Side-chain replacements in a nanobody against a Bradyrhizobium integrase

The surface covered by this nanobody (VHH) lay on a site-specific integrase/recombinase from Bradyrhizobium, possibly a single domain of it. It comprised a helical face of mixed charged and nonpolar character, the adjoining strands and the surrounding loops.

Target sequence: MILTDRLCEKRVAQRTKFYDRKCPGLYVSITAAGVATFSFKFTDRQTGKQRTGWLGIYNPETFTVEDARSKVYGLKAMGARPWPRPSATRRL

Starting nanobody: QLQLVESGGGLVQAGGSMRLSCAASGTIENYLMGWHRQAPGKQRELVAKILFFTTHYDDSVKGRFTISRDNTKNTVYLQMNSLKVEDTAVYYCAAQSLFGGDWDYWGQGTQVTVSS

Structure prediction before any mutation:
Amino acid sequence: MILTDRLCEKRVAQRTKFYDRKCPGLYVSITAAGVATFSFKFTDRQTGKQRTGWLGIYNPETFTVEDARSKVYGLKAMGARPWPRPSATRRL
Amino acid sequence: QLQLVESGGGLVQAGGSMRLSCAASGTIENYLMGWHRQAPGKQRELVAKILFFTTHYDDSVKGRFTISRDNTKNTVYLQMNSLKVEDTAVYYCAAQSLFGGDWDYWGQGTQVTVSS
């Protein structure tokens, strides 16, 4: 699907992930408490393994779907340069 | 680790222009860079942010303020035009890692005062 800010504001019965068709590897995880968290799933060029990096928490005024996409576009624009280390977890 | 130092603030008449600079101690190419401001008695607010060529502005400054960066100088700029008294604040430069949703690095701030 194409992620929207409206989707990030939905209630879910249990933690649910939605992947963005517009930005491959980007997904939002929405908890039953209504917290929406963006992550980027990618293949680590150094190890060849799938990795996930935390991008931020949805906030309609300070961190939107487009902000999450911009972070992924920024990572991809670095090309062969080393990416910053993904955060292990940000507590919700 | 990343250190940020703002400059360019001061007193300006309403309708005037001012350019702020933020010098970083290291490469900023892989950081989301932003300008925040805090007026007396108010919460700090995001004014503008930039990542590569993607920019975002608060509605209160759209069309008047322009954020830009020079990665070879590790410097971020805020060009402020058509200044209003309500733009009076301490302006802070900040950086956010591409992984992680917090503004982790902050400058000391520079005062901007707009007189009528």

Residues were numbered sequentially along each chain, without an antibody numbering scheme. All structures and binding outcomes here were predicted by computation, and none was measured.

At the start, the binder's CDR1 and CDR2 lay against the helical face, with Lys49 forming a salt bridge to target Asp67. CDR3 hydrogen-bonded to target Lys71 and Trp54 and set its Phe99 among nonpolar target residues. Each candidate was made from, and compared with, the working design, meaning the best one so far.

1. N30Y/L32F, both in CDR1, ranked higher than the start. Binder Asn30 had rested only on target Met78, whereas the tyrosine spread across Gly74, Ala77 and Met78. Binder Leu32 had grazed target Lys71, and the phenylalanine packed against both Asp67 and Lys71. The rings probably covered the helix more fully, though their contributions were not separated. Elsewhere, binder Phe52 and Phe53 gained contact with target Tyr73, while binder Glu29 lost its salt bridge to target Arg81. This candidate became the working design.

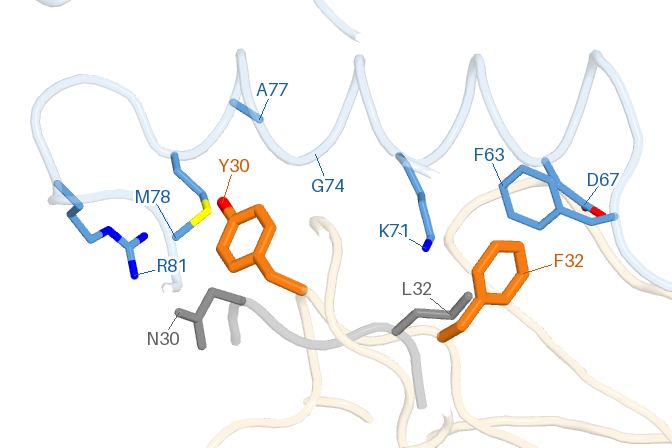
N30Y/L32F near target Asp67, Lys71, Gly74, Ala77 and Met78, with old side chains gray, new ones orange and target residues blue. Dashes in these pictures mark polar contacts in a single prediction; the text follows the consensus of the predictions, so the two can differ.

2. L98R/F99Q, in CDR3, was predicted to be severely damaging. Binder Leu98 had lain against target Lys71, Gly74 and Leu75, and binder Phe99 against target Gly53, Leu55, Leu75, Trp83 and Pro86. The candidate could not be placed reliably on the target. A charged and a polar side chain were probably poor partners for this largely hydrophobic patch.

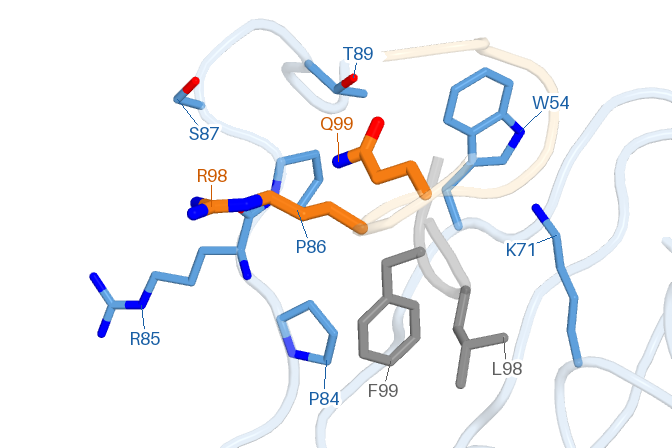
L98R/F99Q laid onto the earlier design's pose, near target Trp54, Lys71, Pro84 and Pro86.

3. F52M/G100A ranked far lower. Binder Phe52 had covered target Tyr73 and Gly74, while the backbone of binder Gly100 had hydrogen-bonded to target Lys71 and to the backbone of Trp54. No dependable complex emerged. Glycine permits close approach and unusual backbone angles, so even a methyl group may have disturbed this pairing, although the methionine could also have contributed.

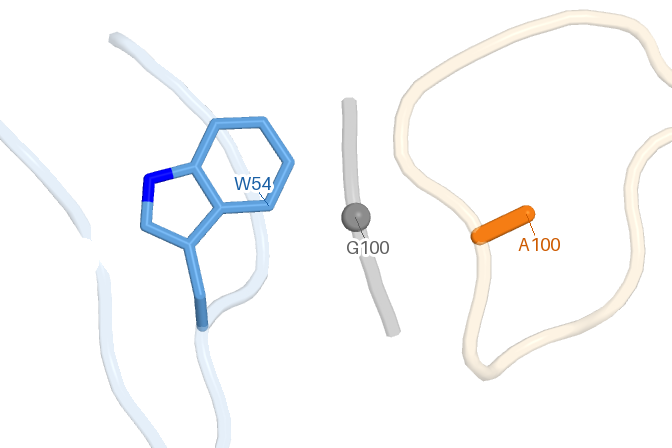
G100A beside target Trp54.

4. H56Q/Q96D was predicted to weaken binding greatly. Binder His56 had packed against and hydrogen-bonded to target Thr64 and Asp67, and binder Gln96 had hydrogen-bonded to target Lys71. An aspartate might seem a natural partner for that lysine, but the model found no convincing arrangement. The shorter side chain may have lacked the reach, or glutamine may have substituted poorly for the histidine ring.

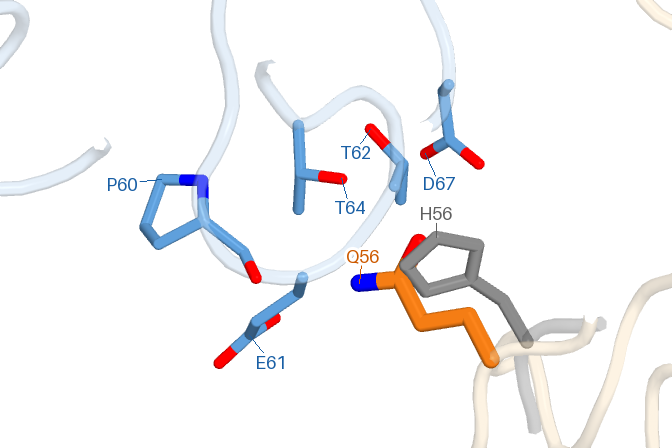
H56Q near target Glu61, Thr62, Thr64 and Asp67.

5. With H56L/G100M, the modelled interface deteriorated sharply. Leucine could not supply the side-chain hydrogen bonds that binder His56 had made to target Thr64 and Asp67. Methionine added bulk where binder Gly100 had met the backbone of target Trp54. Either could explain the result, and the new contacts were too uncertain to decide between them.

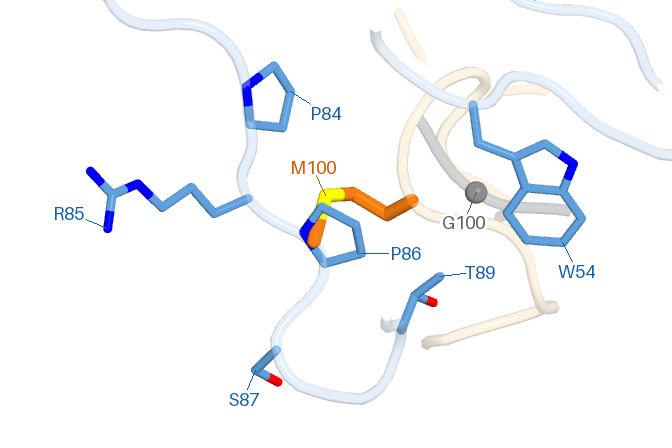
G100M superimposed on the earlier design's pose, with target Trp54, Pro84, Arg85 and Pro86.

6. F32K/L98T was much less likely to bind, by the model. Binder Phe32 and Leu98 had both packed against target Lys71, and without them the nanobody had no well-defined position. Lysine at 32 would have brought positive charge near that target lysine, perhaps outweighing any attraction to target Asp67. The short, polar threonine probably covered target Gly74 and Leu75 less well than leucine had.

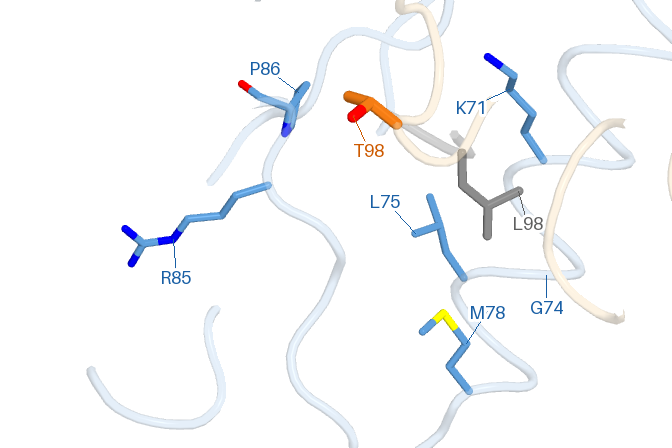
L98T laid onto the earlier design's pose, near target Lys71, Gly74, Leu75 and Met78.

7. L51D/G100M ranked far below the working design. Binder Leu51 had rested on target Ser70 and Lys71. An aspartate there offered less nonpolar surface and a charge that is costly to bury, while methionine again displaced the glycine that had paired with target Trp54. No trustworthy complex was available to check either explanation.

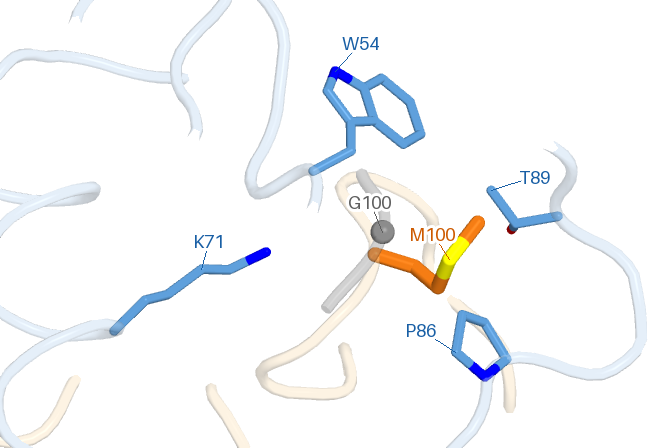
G100M overlaid on the earlier design's pose, with target Trp54, Lys71, Pro86 and Thr89.

8. Q96V/L98Y was predicted to be highly damaging. Valine had no amide to maintain the hydrogen bond from binder Gln96 to target Lys71. Tyrosine may have been too large for the place that binder Leu98 had filled beside target Gly74 and Leu75. The candidate's placement was unreliable, so crowding remained an inference.

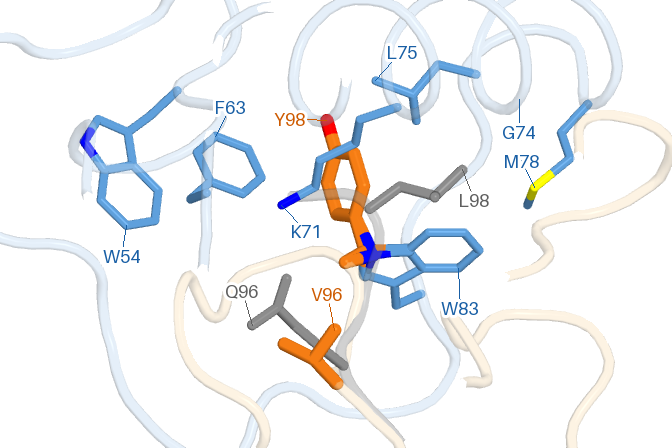
Q96V/L98Y among target Trp54, Lys71, Gly74, Leu75 and Met78.

9. For S97Y/D102S, the prediction was much weaker binding. Binder Ser97 had hydrogen-bonded to target Lys71 through its backbone, and binder Asp102 had no persistent target contact in the working design. Those contacts did not explain the loss of a credible complex. Possibly the bulky tyrosine altered the shape of CDR3.

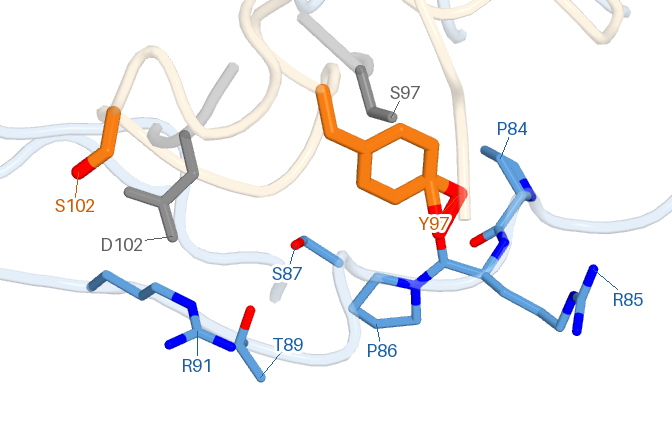
S97Y/D102S near target Pro84, Arg85, Pro86, Thr89 and Arg91.

10. Q96M/G101M caused a large deterioration of the modelled interface. Binder Gln96 had hydrogen-bonded to target Lys71, and binder Gly101 had only brushed target Trp54, Leu55, Gly56 and Lys71. No clear binding mode remained. Methionine at 96 kept roughly the length of glutamine without its amide, and at 101 there may have been little room for a side chain.

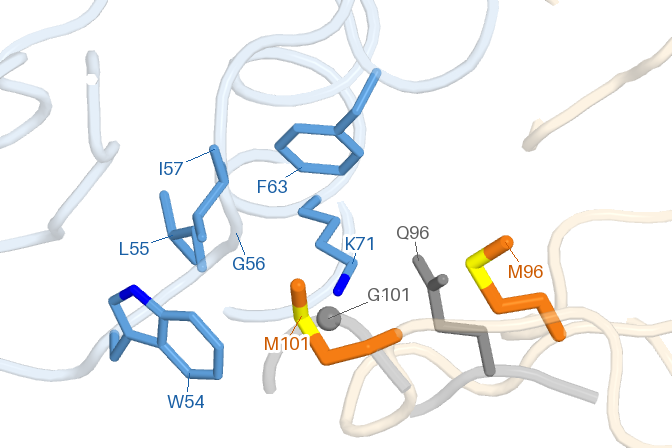
Q96M/G101M beside target Trp54, Leu55, Gly56, Phe63 and Lys71.

11. F32K/L51S ranked much lower. Binder Phe32 and Leu51 had together covered target Asp67, Ser70 and Lys71, and the model could not settle on a complex without them. Although those target residues are polar, their carbon atoms, especially the long stem of the lysine, apparently suited hydrophobic neighbours.

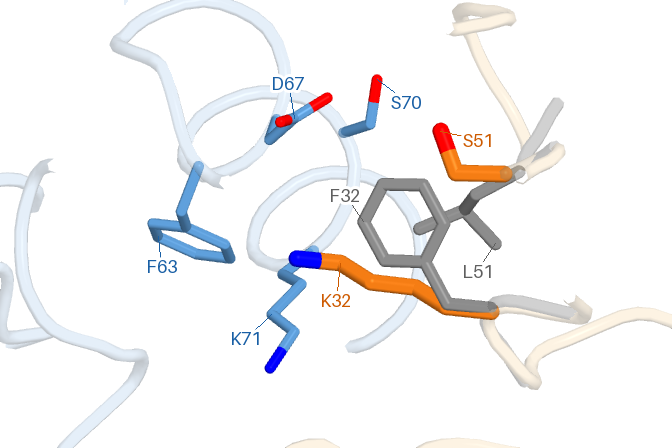
F32K/L51S laid onto the earlier design's pose, with target Phe63, Asp67, Ser70 and Lys71.

12. F32N/F53Y was, by the model, far less likely to bind. Binder Phe32 had lain over target Asp67 and Lys71, and binder Phe53 against target Tyr73. The new contacts could not be assigned with confidence. Exchanging a ring for a small amide was the more drastic replacement and echoed the results with lysine at 32, but the added hydroxyl at 53 could not be cleared. Candidate 1 remained the working design.

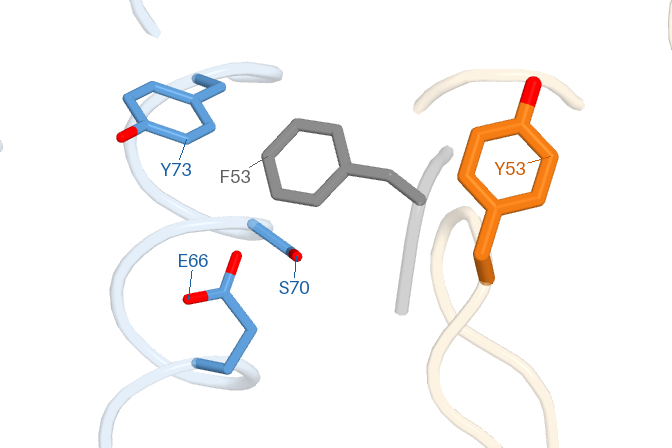
F53Y near target Glu66, Ser70 and Tyr73.

13. F52L/T55I, in CDR2, was predicted to be advantageous. Binder Leu52 kept the phenylalanine's contact with target Tyr73 but not with Gly74, and neither threonine nor isoleucine at 55 touched the target consistently. Binder Gln96 gained packing against target Lys71, as did binder Phe99 against target Pro84. Meanwhile binder Phe53 left target Tyr73, and binder His56 lost its packing on target Thr64 and its hydrogen bond to Asp67. This mixed exchange gave no clear reason for the gain. Both replacements entered the working design.

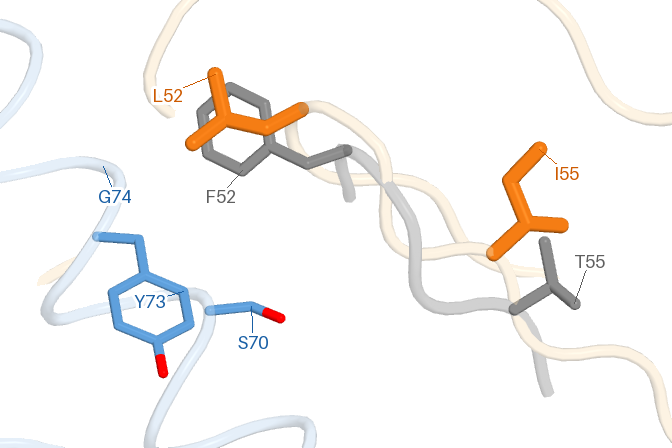
F52L/T55I beside target Ser70, Tyr73 and Gly74.

14. L98E/G101T was predicted to weaken binding severely. Glutamate put a charge where binder Leu98 had met target Lys71, Gly74 and Leu75, and threonine added a branched side chain where binder Gly101 had skimmed the target strand. The resulting complex was poorly defined. Arginine, threonine, tyrosine and glutamate at 98 had now all appeared in much poorer candidates, suggesting that both the shape and the hydrophobicity of leucine mattered.

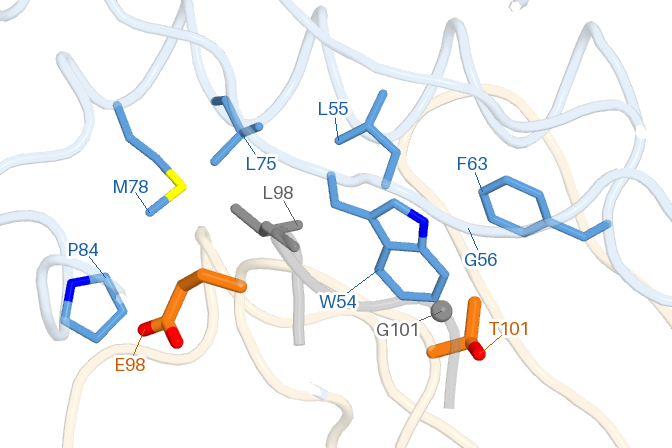
L98E/G101T near target Trp54, Leu55, Gly56, Leu75 and Met78.

15. With S97P/D102E, the modelled interface improved. Binder Pro97 retained the backbone hydrogen bond that serine had made to target Lys71. Binder Asp102 had been in faint contact with target Trp54, and the glutamate had no lasting target partner. The contacts therefore did not account for the improvement, although proline may have stiffened CDR3 in a suitable shape. The pair was carried forward into the working design.

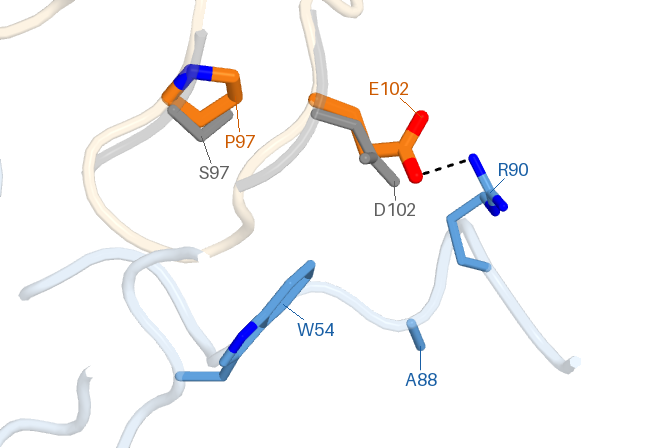
S97P/D102E with target Trp54, Ala88 and Arg90.

16. Y30M/P97S ranked far lower. In the working design, binder Tyr30 had packed across target Gly74, Ala77, Met78 and Arg81, hydrogen-bonding to Arg81 and the backbone of Ala77. The candidate gave no reliable complex. Since serine at 97 had earlier made the same backbone bond to target Lys71 as proline, losing the tyrosine's ring and hydroxyl was a plausible cause, though a looser CDR3 may have added to it. Neither replacement was kept.

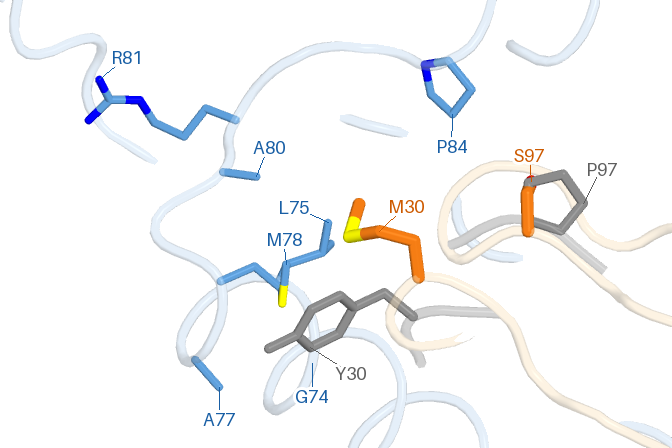
Y30M/P97S near target Gly74, Ala77, Met78 and Arg81.

Candidate 15 was the best design overall. It carried N30Y/L32F/F52L/T55I/S97P/D102E, ranked far higher than the start and had a confidently predicted interface.

Final sequence: QLQLVESGGGLVQAGGSMRLSCAASGTIEYYFMGWHRQAPGKQRELVAKILLFTIHYDDSVKGRFTISRDNTKNTVYLQMNSLKVEDTAVYYCAAQPLFGGEWDYWGQGTQVTVSS

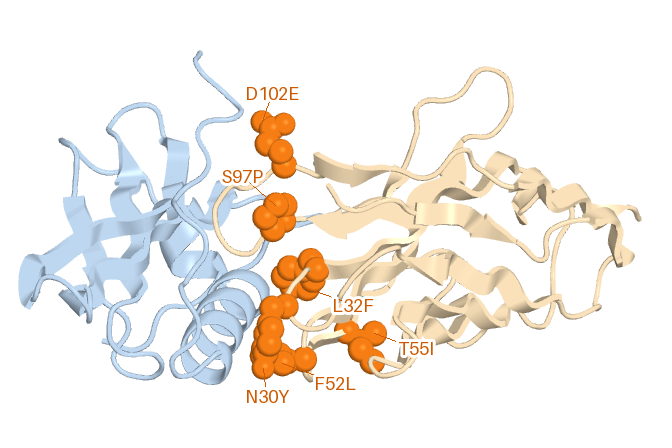
The whole final complex, with the target pale blue, the binder pale orange and side chains that differ from the start as orange spheres.

Because replacements came in pairs, the preferences at single positions remained inferences. Above all, the predictions favored a binder that surrounded target Lys71, with hydrophobic packing from Phe32, Leu51 and Leu98 and hydrogen bonds from Gln96 and the backbones of Pro97 and Gly100. Along the helix, they favored tyrosine at binder position 30, over target Gly74, Ala77 and Met78, while leucine sufficed at 52 against target Tyr73. Binder Phe99 supplied a large nonpolar group to the patch around target Phe42, Leu55, Leu75, Pro84 and Pro86. Polar contacts completed the interface, from binder Lys49 to target Asp67 and Thr62, binder Thr54 to target Ser70, and binder His56 to the backbone of target Glu61.

The predictions also favored keeping glycine at binder positions 100 and 101, beside the target strand bearing Trp54. They disfavored candidates with polar or charged side chains at binder positions 32, 51, 98 or 99, a bulky ring at 97 or 98, or substitutes for the hydrogen-bonding Tyr30, His56 and Gln96.